# Tuning a Nanobody Against Ribosome-Binding Factor A

The target is ribosome-binding factor A from Candidatus Izimaplasma.

Target sequence: MSRIDHLQTSILRALTNIYRRDVKDDAIGFMTITEVRLTNDYSYLTIYYTILGADNKRAAAGKALERSSRFVRSRLAQTVKMRKVPNLLFKYDESLDHGNLITEGLKKVLTEDE

Starting nanobody, numbered sequentially along the chain: QVQLVESGGGLVQAGGSLRLSCAASERTFIIENMGWFRQAPGKEREFVAAINMNTGFTDYADSVKGRFTISRDNNKNTISLQMNSLKPEDTAVYYCAAMFTLEEGDAIIAKLHWGQGTQVTVSS

Co-folded model of the target and the binder:
């Protein structure tokens, strides 16, 4: 496992704790971080997340993540030793939405046919 | 492996009430959020209600606000949905959902798990 992969795991763990304990915004109350990707030059950290809830809650959650981004970046820098503190990017993780076993099977079949 | 077991579905007249329950079979995972979705014939699955398993914070679809109440039982990893003032348009298969995290080697993995569903039928 590469040094970046170990660091990404440490970052994901730290971010999960920061959002659970330090960020006080109800719009993120049903958010779960699913993955982080750090660029090799440490310039950008893409934070993938999902929301358990109605589709119309995604916009509010996105705004709340942007609103708290500077605070979270500062707390991350205090918690995880990094060569450079990255800028944070947020992307909704479409891979986890809406699956039951039947729905997930249909998605897989359609994707494989394309 | 987590299994979600729903109960409490059935047939009820309009204006009636039902209480759904969902229990997670495994307690070794950290369950972040649980909730209910429903799917009527010919429609896409839609959100009904969710509860944060740590804080107890709740959220509801607009169509059920004031009529449905999601709650967490004394035992963690179990939720209920009290459905009052039921309408024929509430007829659907109701699915329990759980978002949880687990460690797998050096990775932290988030998973969304679904129950098999329970039928709710509201007759006029």
């Amino acid at each position: 496992m590469s040094r970046i992969d170990h660091l990404q795991t440490s970052i994901l763990r730290a971010l999960t704790n920061i959002y659970r304990r330090d960020v006080k915004d109800d719009a993120i109350g049903f958010m779960t971080i699913t993955e982080v990707r750090l660029t090799n030059d440490y310039s950008y950290l893409t934070i993938y997340y999902t929301i358990l809830g109605a589709d119309n809650k995604r916009a509010a959650a996105g705004k709340a993540l942007e609103r708290s981004s500077r605070f979270v970046r500062s707390r991350l820098a205090q918690t995880v030793k990094m060569r450079k503190v990255p800028n944070l990017l947020f992307k909704y993780d479409e891979s986890l939405d809406h699956g039951n076993l039947i729905t997930e099977g249909l998605k897989k079949v359609l994707t494989e046919d394309e | 492996q987590v299994q979600l077991v729903e109960s409490g579905g059935g047939l009820v007249q309009a204006g009636g009430s039902l209480r759904l329950s969902c229990a997670a079979s495994e307690r070794t995972f950290i369950i972040e959020n649980m909730g209910w979705f429903r799917q009527a014939p010919g429609k896409e699955r839609e959100f009904v209600a969710a509860i944060n398993m740590n804080t107890g914070f709740t959220d509801y679809a607009d169509s059920v606000k004031g009529r449905f109440t999601i709650s967490r039982d004394n035992n963690k990893n179990t939720i209920s949905l009290q459905m009052n003032s039921l309408k024929p348009e509430d007829t659907a298969v109701y699915y329990c959902a759980a978002m949880f995290t687990l460690e797998e080697g050096d990775a932290i993995i988030a998973k969304l798990h679904w129950g098999q569903g329970t039928q709710v039928t509201v007759s006029s």

All structures and binding effects described here are computed predictions, not laboratory measurements.

## Round 1: F57R

The sequence containing F57R is predicted to bind more loosely than the starting design. In CDR2, F57 only grazes target D26 and F30, whereas arginine packs against D26 and forms a salt bridge with it. However, binder N52 loses its hydrogen bond to the backbone of target G29, so the new charge pair may come at a cost to its neighbors.

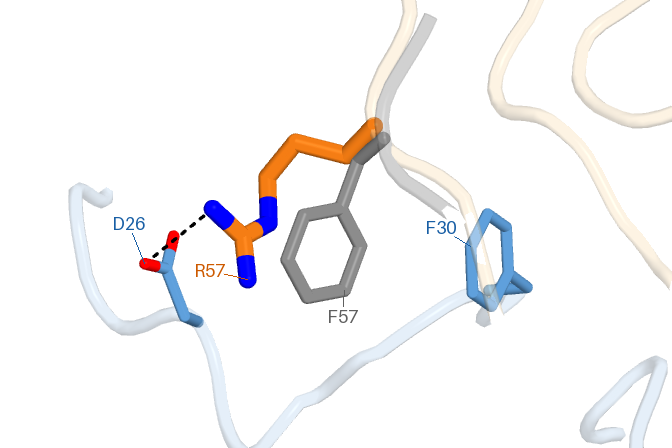
Binder F57R near target D26 and F30, with the old side chain gray, the new one orange and target residues blue. Dashes in these pictures mark polar contacts in a single prediction; the text follows the consensus of the predictions, so the two can differ.

## Round 2: I108Y/L112V

I108Y/L112V is predicted to give a looser binder than the best design so far. Both positions lie in CDR3, where I108 packs against target R13 and L112 lightly touches target L52, L96 and H98. The variant cannot be placed reliably. Tyrosine may be too bulky or valine too short, but this pairing cannot separate the two.

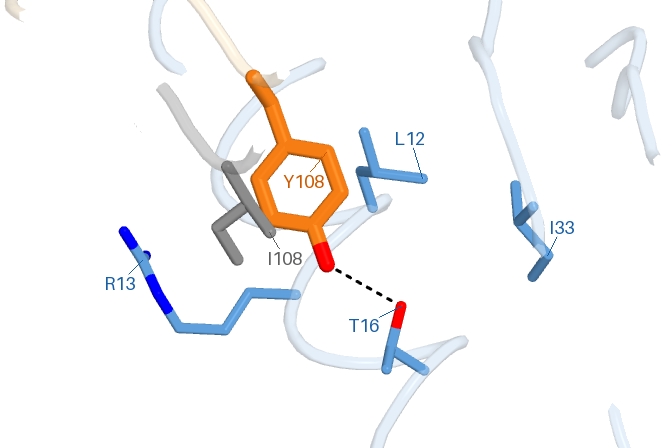
Binder I108Y beside target L12, R13, T16 and I33.

## Round 3: G35R/M99L

With G35R/M99L, the modelled complex seems far more loosely bound. G35 in CDR1 skims target L52, while M99 in CDR3 rests on target T32 and T50. No dependable binding arrangement emerges. A long, charged arginine could crowd the space beside L52, although branched leucine might also fit less well than flexible methionine.

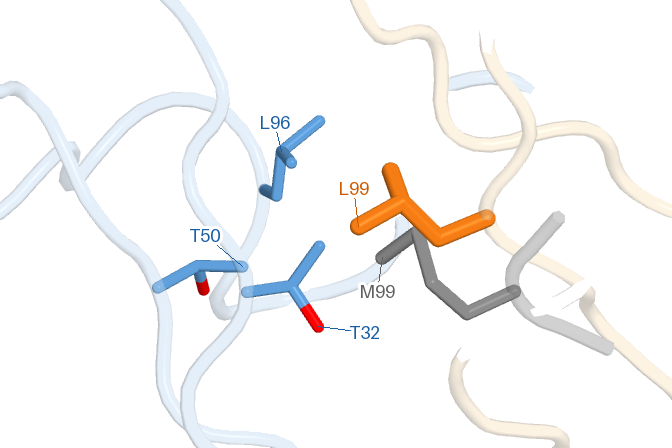
Binder M99L with target T32, T50 and L96.

## Round 4: I51L/F57Y/M99S/T101G

Grafting I51L/F57Y/M99S/T101G onto the best design so far loosens its predicted grip. In CDR2, L51 grazes target F30 as isoleucine did, and Y57 packs against it. In CDR3, S99 hydrogen-bonds to target T32 but gives up methionine's packing on target T50, while G101 loses threonine's light touch on T32.

The binder also shifts. Its N33 gains a hydrogen bond to the backbone of target M31 and its N54 meets target R20, but framework W114 leaves target H98. The gains apparently fail to offset the losses, and no single substitution can be blamed.

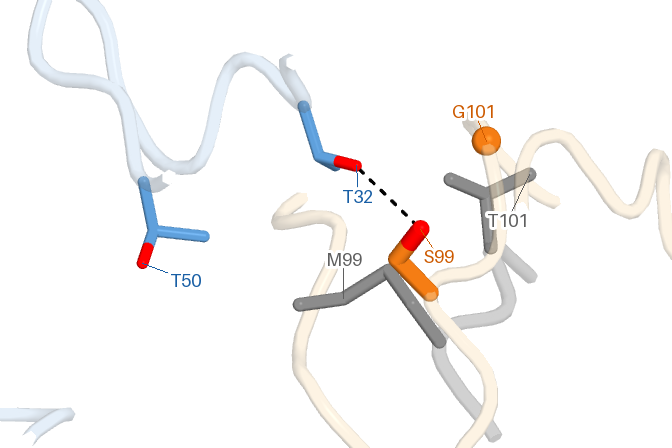
Binder M99S and T101G near target T32 and T50.

## Round 5: N52S/N54R

The sequence carrying N52S/N54R is expected to bind much more loosely. In CDR2, N52 packs on target F30 and hydrogen-bonds to the backbone of target G29, while N54 sits at the edge of target R20. The variant's placement is uncertain. Serine may be too short to replace N52, and arginine at 54 would bring like charges together.

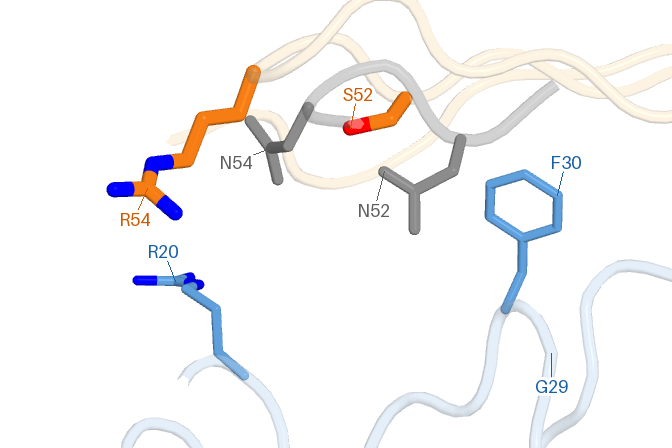
Binder N52S and N54R beside target R20, G29 and F30.

## Round 6: N33F

N33F alone yields a far looser predicted binder than the best design so far. This CDR1 asparagine lies against target F30 and L52. Phenylalanine might seem a natural partner for those hydrophobic residues, yet the variant finds no convincing fit. The space probably suits a compact side chain better than a large ring.

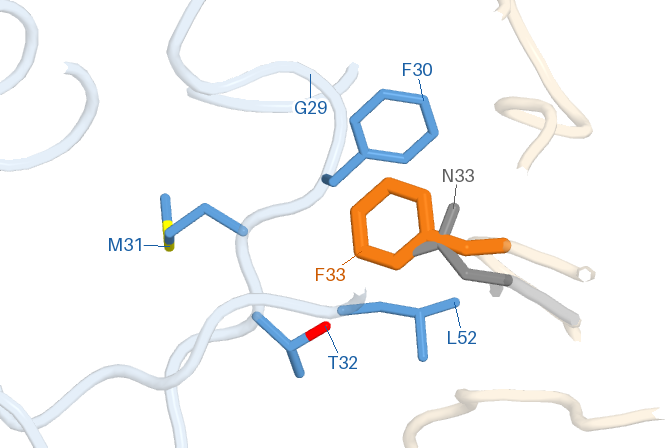
Binder N33F among target G29, F30, M31, T32 and L52.

## Round 7: D106L

With D106L, the predicted complex seems about as tightly bound as before. D106 in CDR3 brushes target M1, H6 and T9, and leucine packs against H6. That added packing brings no clear benefit, suggesting that this side chain matters little. The starting design remains the best so far.

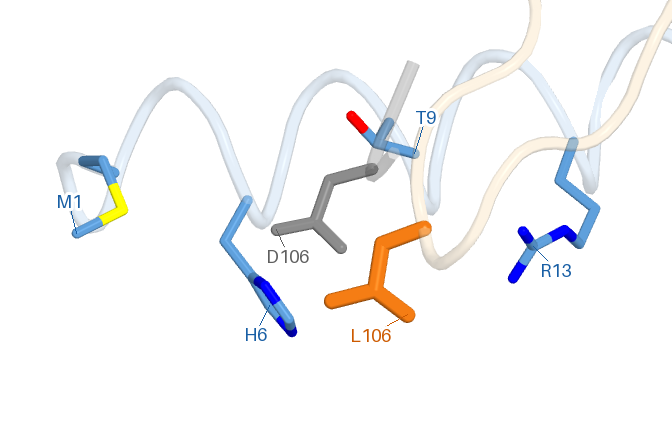
Binder D106L near target M1, H6, T9 and R13.

## Round 8: E32L

Introducing E32L improves the binder's predicted grip. The CDR1 glutamate only grazes target R20 and T32, and leucine makes no lasting target contact at all. The changes appear nearby: binder I31 now packs on target T16, and binder M99 reaches target L52 as binder N33 lets go of it.

The benefit is therefore probably indirect, perhaps through the way CDR1 settles. E32L is carried forward.

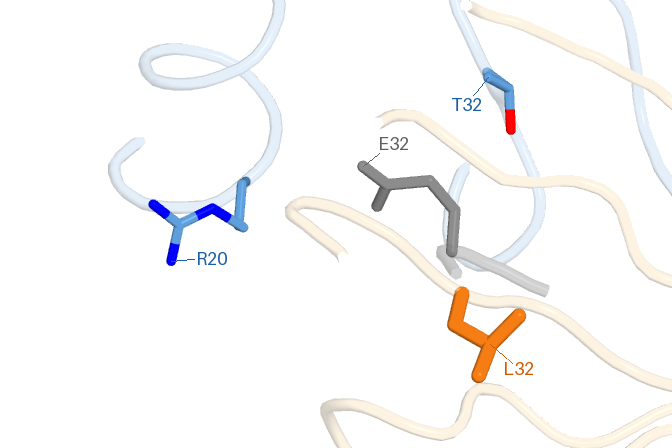
Binder E32L with target R20 and T32.

## Round 9: F57R/A107R

The sequence containing F57R/A107R is predicted to bind more loosely than the best design so far. F57 now packs on target D26 and F30. Arginine keeps both contacts and adds a salt bridge to D26 and a hydrogen bond to its backbone. In CDR3, neither alanine nor arginine at 107 steadily touches the target. These contacts do not explain the decline.

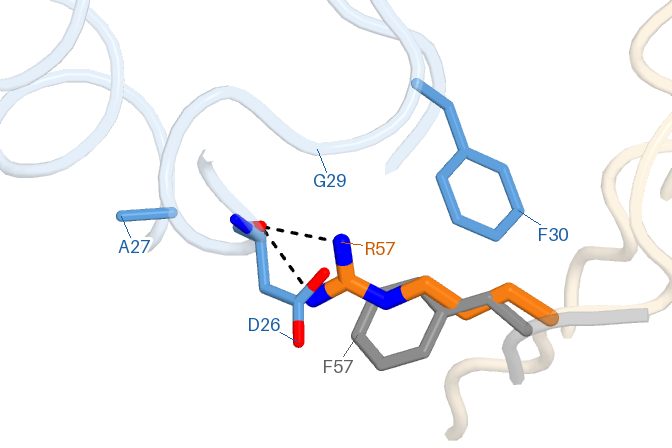
Binder F57R beside target D26, A27, G29 and F30.

## Round 10: M34P/G35F/I109V/K111S

M34P/G35F/I109V/K111S is modelled as a much looser binder, with no trustworthy position on the target. M34 and G35 in CDR1 lightly touch target L52, while I109 and K111 in CDR3 have no steady target contacts. Proline could distort the backbone and phenylalanine could crowd L52, though neither is tested alone. As in round 3, enlarging G35 accompanies a large predicted loss.

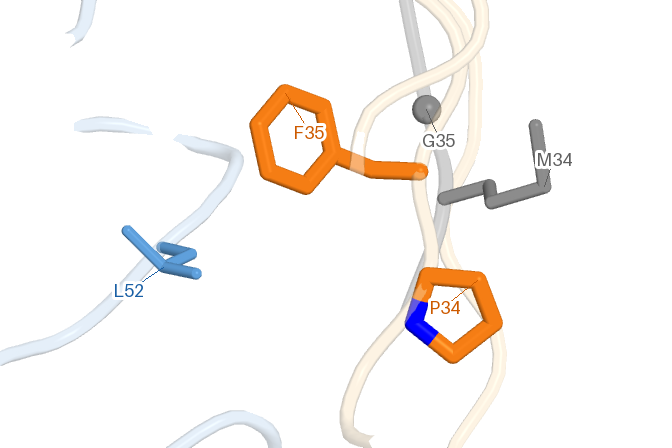
Binder M34P and G35F near target L52.

## Round 11: F57R

With F57R alone added to the E32L design, the computed complex seems more loosely bound. Phenylalanine's packing on target D26 and F30 dwindles to a glancing touch. Binder M99 gains contacts with target F30, M31 and I51, but binder N52 again loses its hydrogen bond to the backbone of target G29. In this setting, arginine appears to disturb CDR2 without securing a hold of its own.

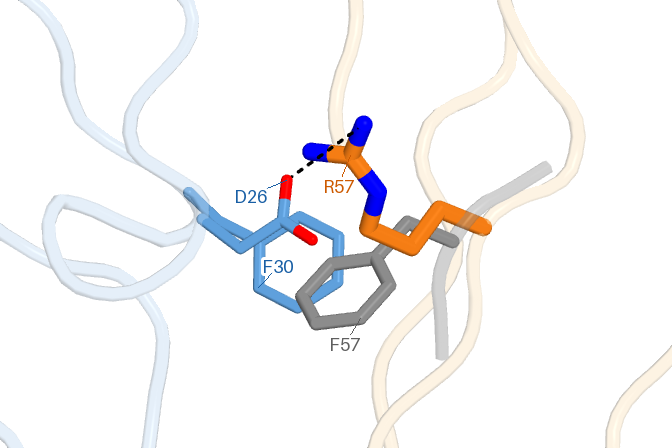
Binder F57R with target D26 and F30.

## Round 12: M99N/T101S/A107R/L112Y

Grafting M99N/T101S/A107R/L112Y onto the best design so far strengthens its predicted grip. All four lie in CDR3. M99 packed on target T32, T50 and L52. Asparagine keeps the T32 packing and hydrogen-bonds to T32, T50 and the backbones of target F30 and T50. Its amide can both donate and accept hydrogen bonds, which suits this threonine-rich surface.

Y112 trades leucine's contact with target L96 for packing on T50 and L52, covering ground that methionine vacates. S101 touches target T16 more lightly than threonine did, and R107 just reaches target R13. Framework F37 gains target G53, while binder N52 loses its bond to target G29, so that bond appears dispensable here.

N99 and Y112 offer the most plausible explanation, but neither is isolated. All four substitutions are carried forward.

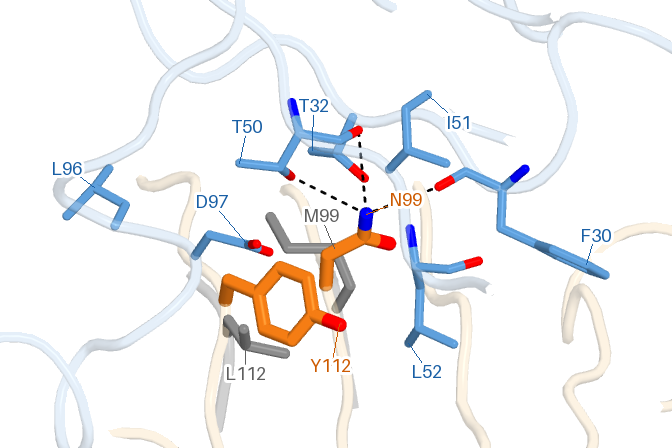
Binder M99N and L112Y among target F30, T32, T50, I51, L52, L96 and D97.

## Round 13: F100V/E103S/A110D/Y112F

The sequence bearing F100V/E103S/A110D/Y112F is expected to bind far more loosely. In CDR3, F100 grazes target T32, E103 forms a salt bridge with target R13, A110 packs on target T34, and Y112 covers target T50 and L52. The variant has no reliable docking arrangement. Removing the charge at 103 and pressing a carboxylate against T34 are plausible costs, though the other substitutions may contribute.

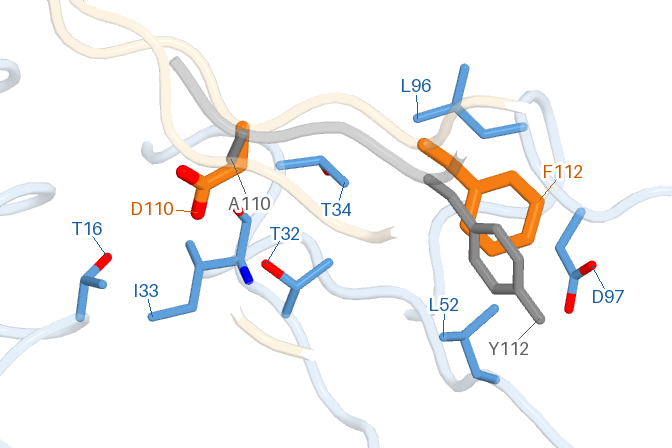
Binder A110D and Y112F with target T16, T32, I33, T34, L52, L96 and D97.

## Round 14: A50S/I51L/A98Y/I108R

A50S/I51L/A98Y/I108R gives a much looser predicted binder than the best design so far. In CDR2, A50 packs on target F30 and I51 skims it. In CDR3, A98 lies near target L52, and I108 packs on target L12 and R13. How the variant would sit is unresolved. Tyrosine may overfill the space at 98, while arginine at 108 would replace hydrophobic packing with a positive charge beside R13.

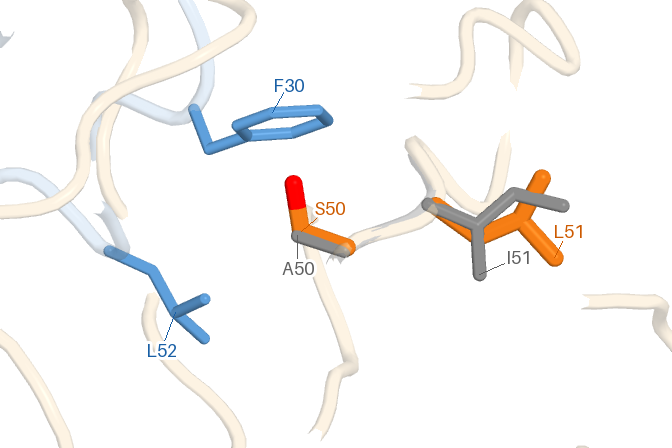
Binder A50S and I51L near target F30 and L52, with the variant laid onto the earlier design's pose.

## Round 15: F100K

With F100K, the modelled complex seems far more loosely bound, and its geometry is uncertain. F100 makes only faint contact with target T32, so its target contacts do not explain such a large loss. The ring may instead support the shape of CDR3, a role that a flexible, charged lysine would fill poorly.

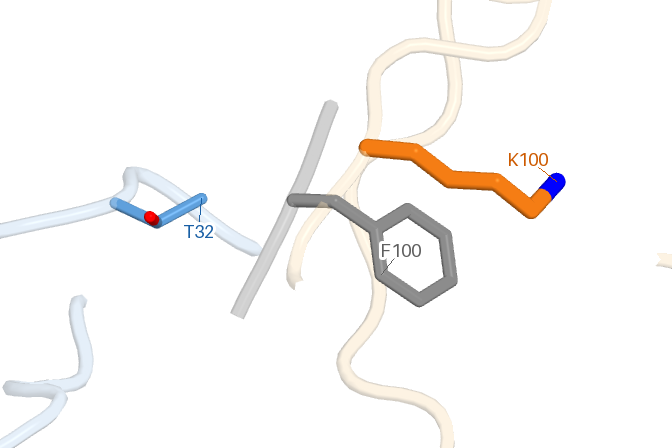
Binder F100K beside target T32.

## Round 16: N54E/F57R

Adding N54E/F57R to the best design so far improves its predicted grip. In CDR2, N54 only brushed target R20, whereas glutamate forms a salt bridge with it. R57 gives up phenylalanine's packing on target F30 to rest against target D26 and hydrogen-bond to its backbone. Binder I30 and I31 lose their packing on target T16 and R20, respectively.

Because F57R accompanied predicted losses in rounds 1, 9 and 11, E54 is a tempting explanation. However, it is never tested alone, and the remodelled CDR3 may also change how arginine is tolerated. Both substitutions are kept.

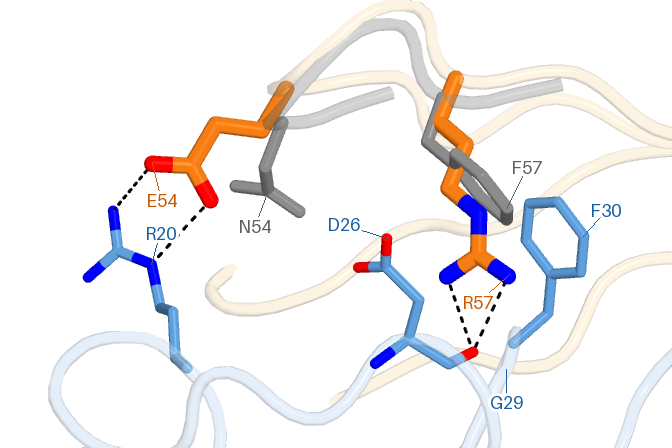
Binder N54E and F57R with target R20, D26, G29 and F30.

## What the predictions favor

The best design overall carries E32L/N54E/F57R/M99N/T101S/A107R/L112Y. It is predicted to bind far more tightly than the starting nanobody, with a confidently modelled interface.

Final sequence: QVQLVESGGGLVQAGGSLRLSCAASERTFIILNMGWFRQAPGKEREFVAAINMETGRTDYADSVKGRFTISRDNNKNTISLQMNSLKPEDTAVYYCAANFSLEEGDRIIAKYHWGQGTQVTVSS

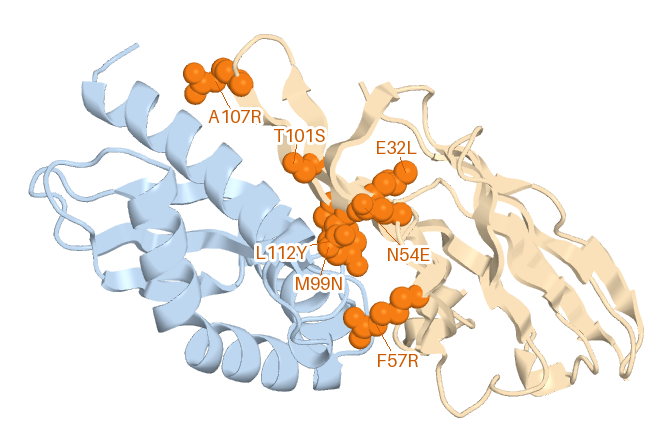
The whole final complex, with the target pale blue, the binder pale orange and side chains that differ from the start shown as orange spheres.

The predictions favor close packing around target F30 and L52. Binder N33, A50, N52 and D59, all fairly compact, surround F30, while aromatic F37, F47 and Y112 cover the stretch from target L52 to A54. Beside target T32 and T50, the favored combination pairs a hydrogen-bonding amide at binder position 99 with tyrosine at 112. Nonpolar binder side chains extend the interface: I31 on target T16, I108 on target L12 and R13, and small A110 on target T34.

Complementary charges complete the modelled fit. Binder E54, D59 and E103 pair with target R20, K57 and R13, respectively, and framework R45 pairs with target E104. Arginine at binder position 57 is favored only in the company of E54 and the remodelled CDR3.

The clearest things to avoid are a bulky ring at binder position 33 and lysine in place of F100, each sufficient for a large predicted loss. Combined substitutions also caution, less directly, against enlarging binder G35 or A98, replacing I108, and placing positive charge at 54, beside target R20.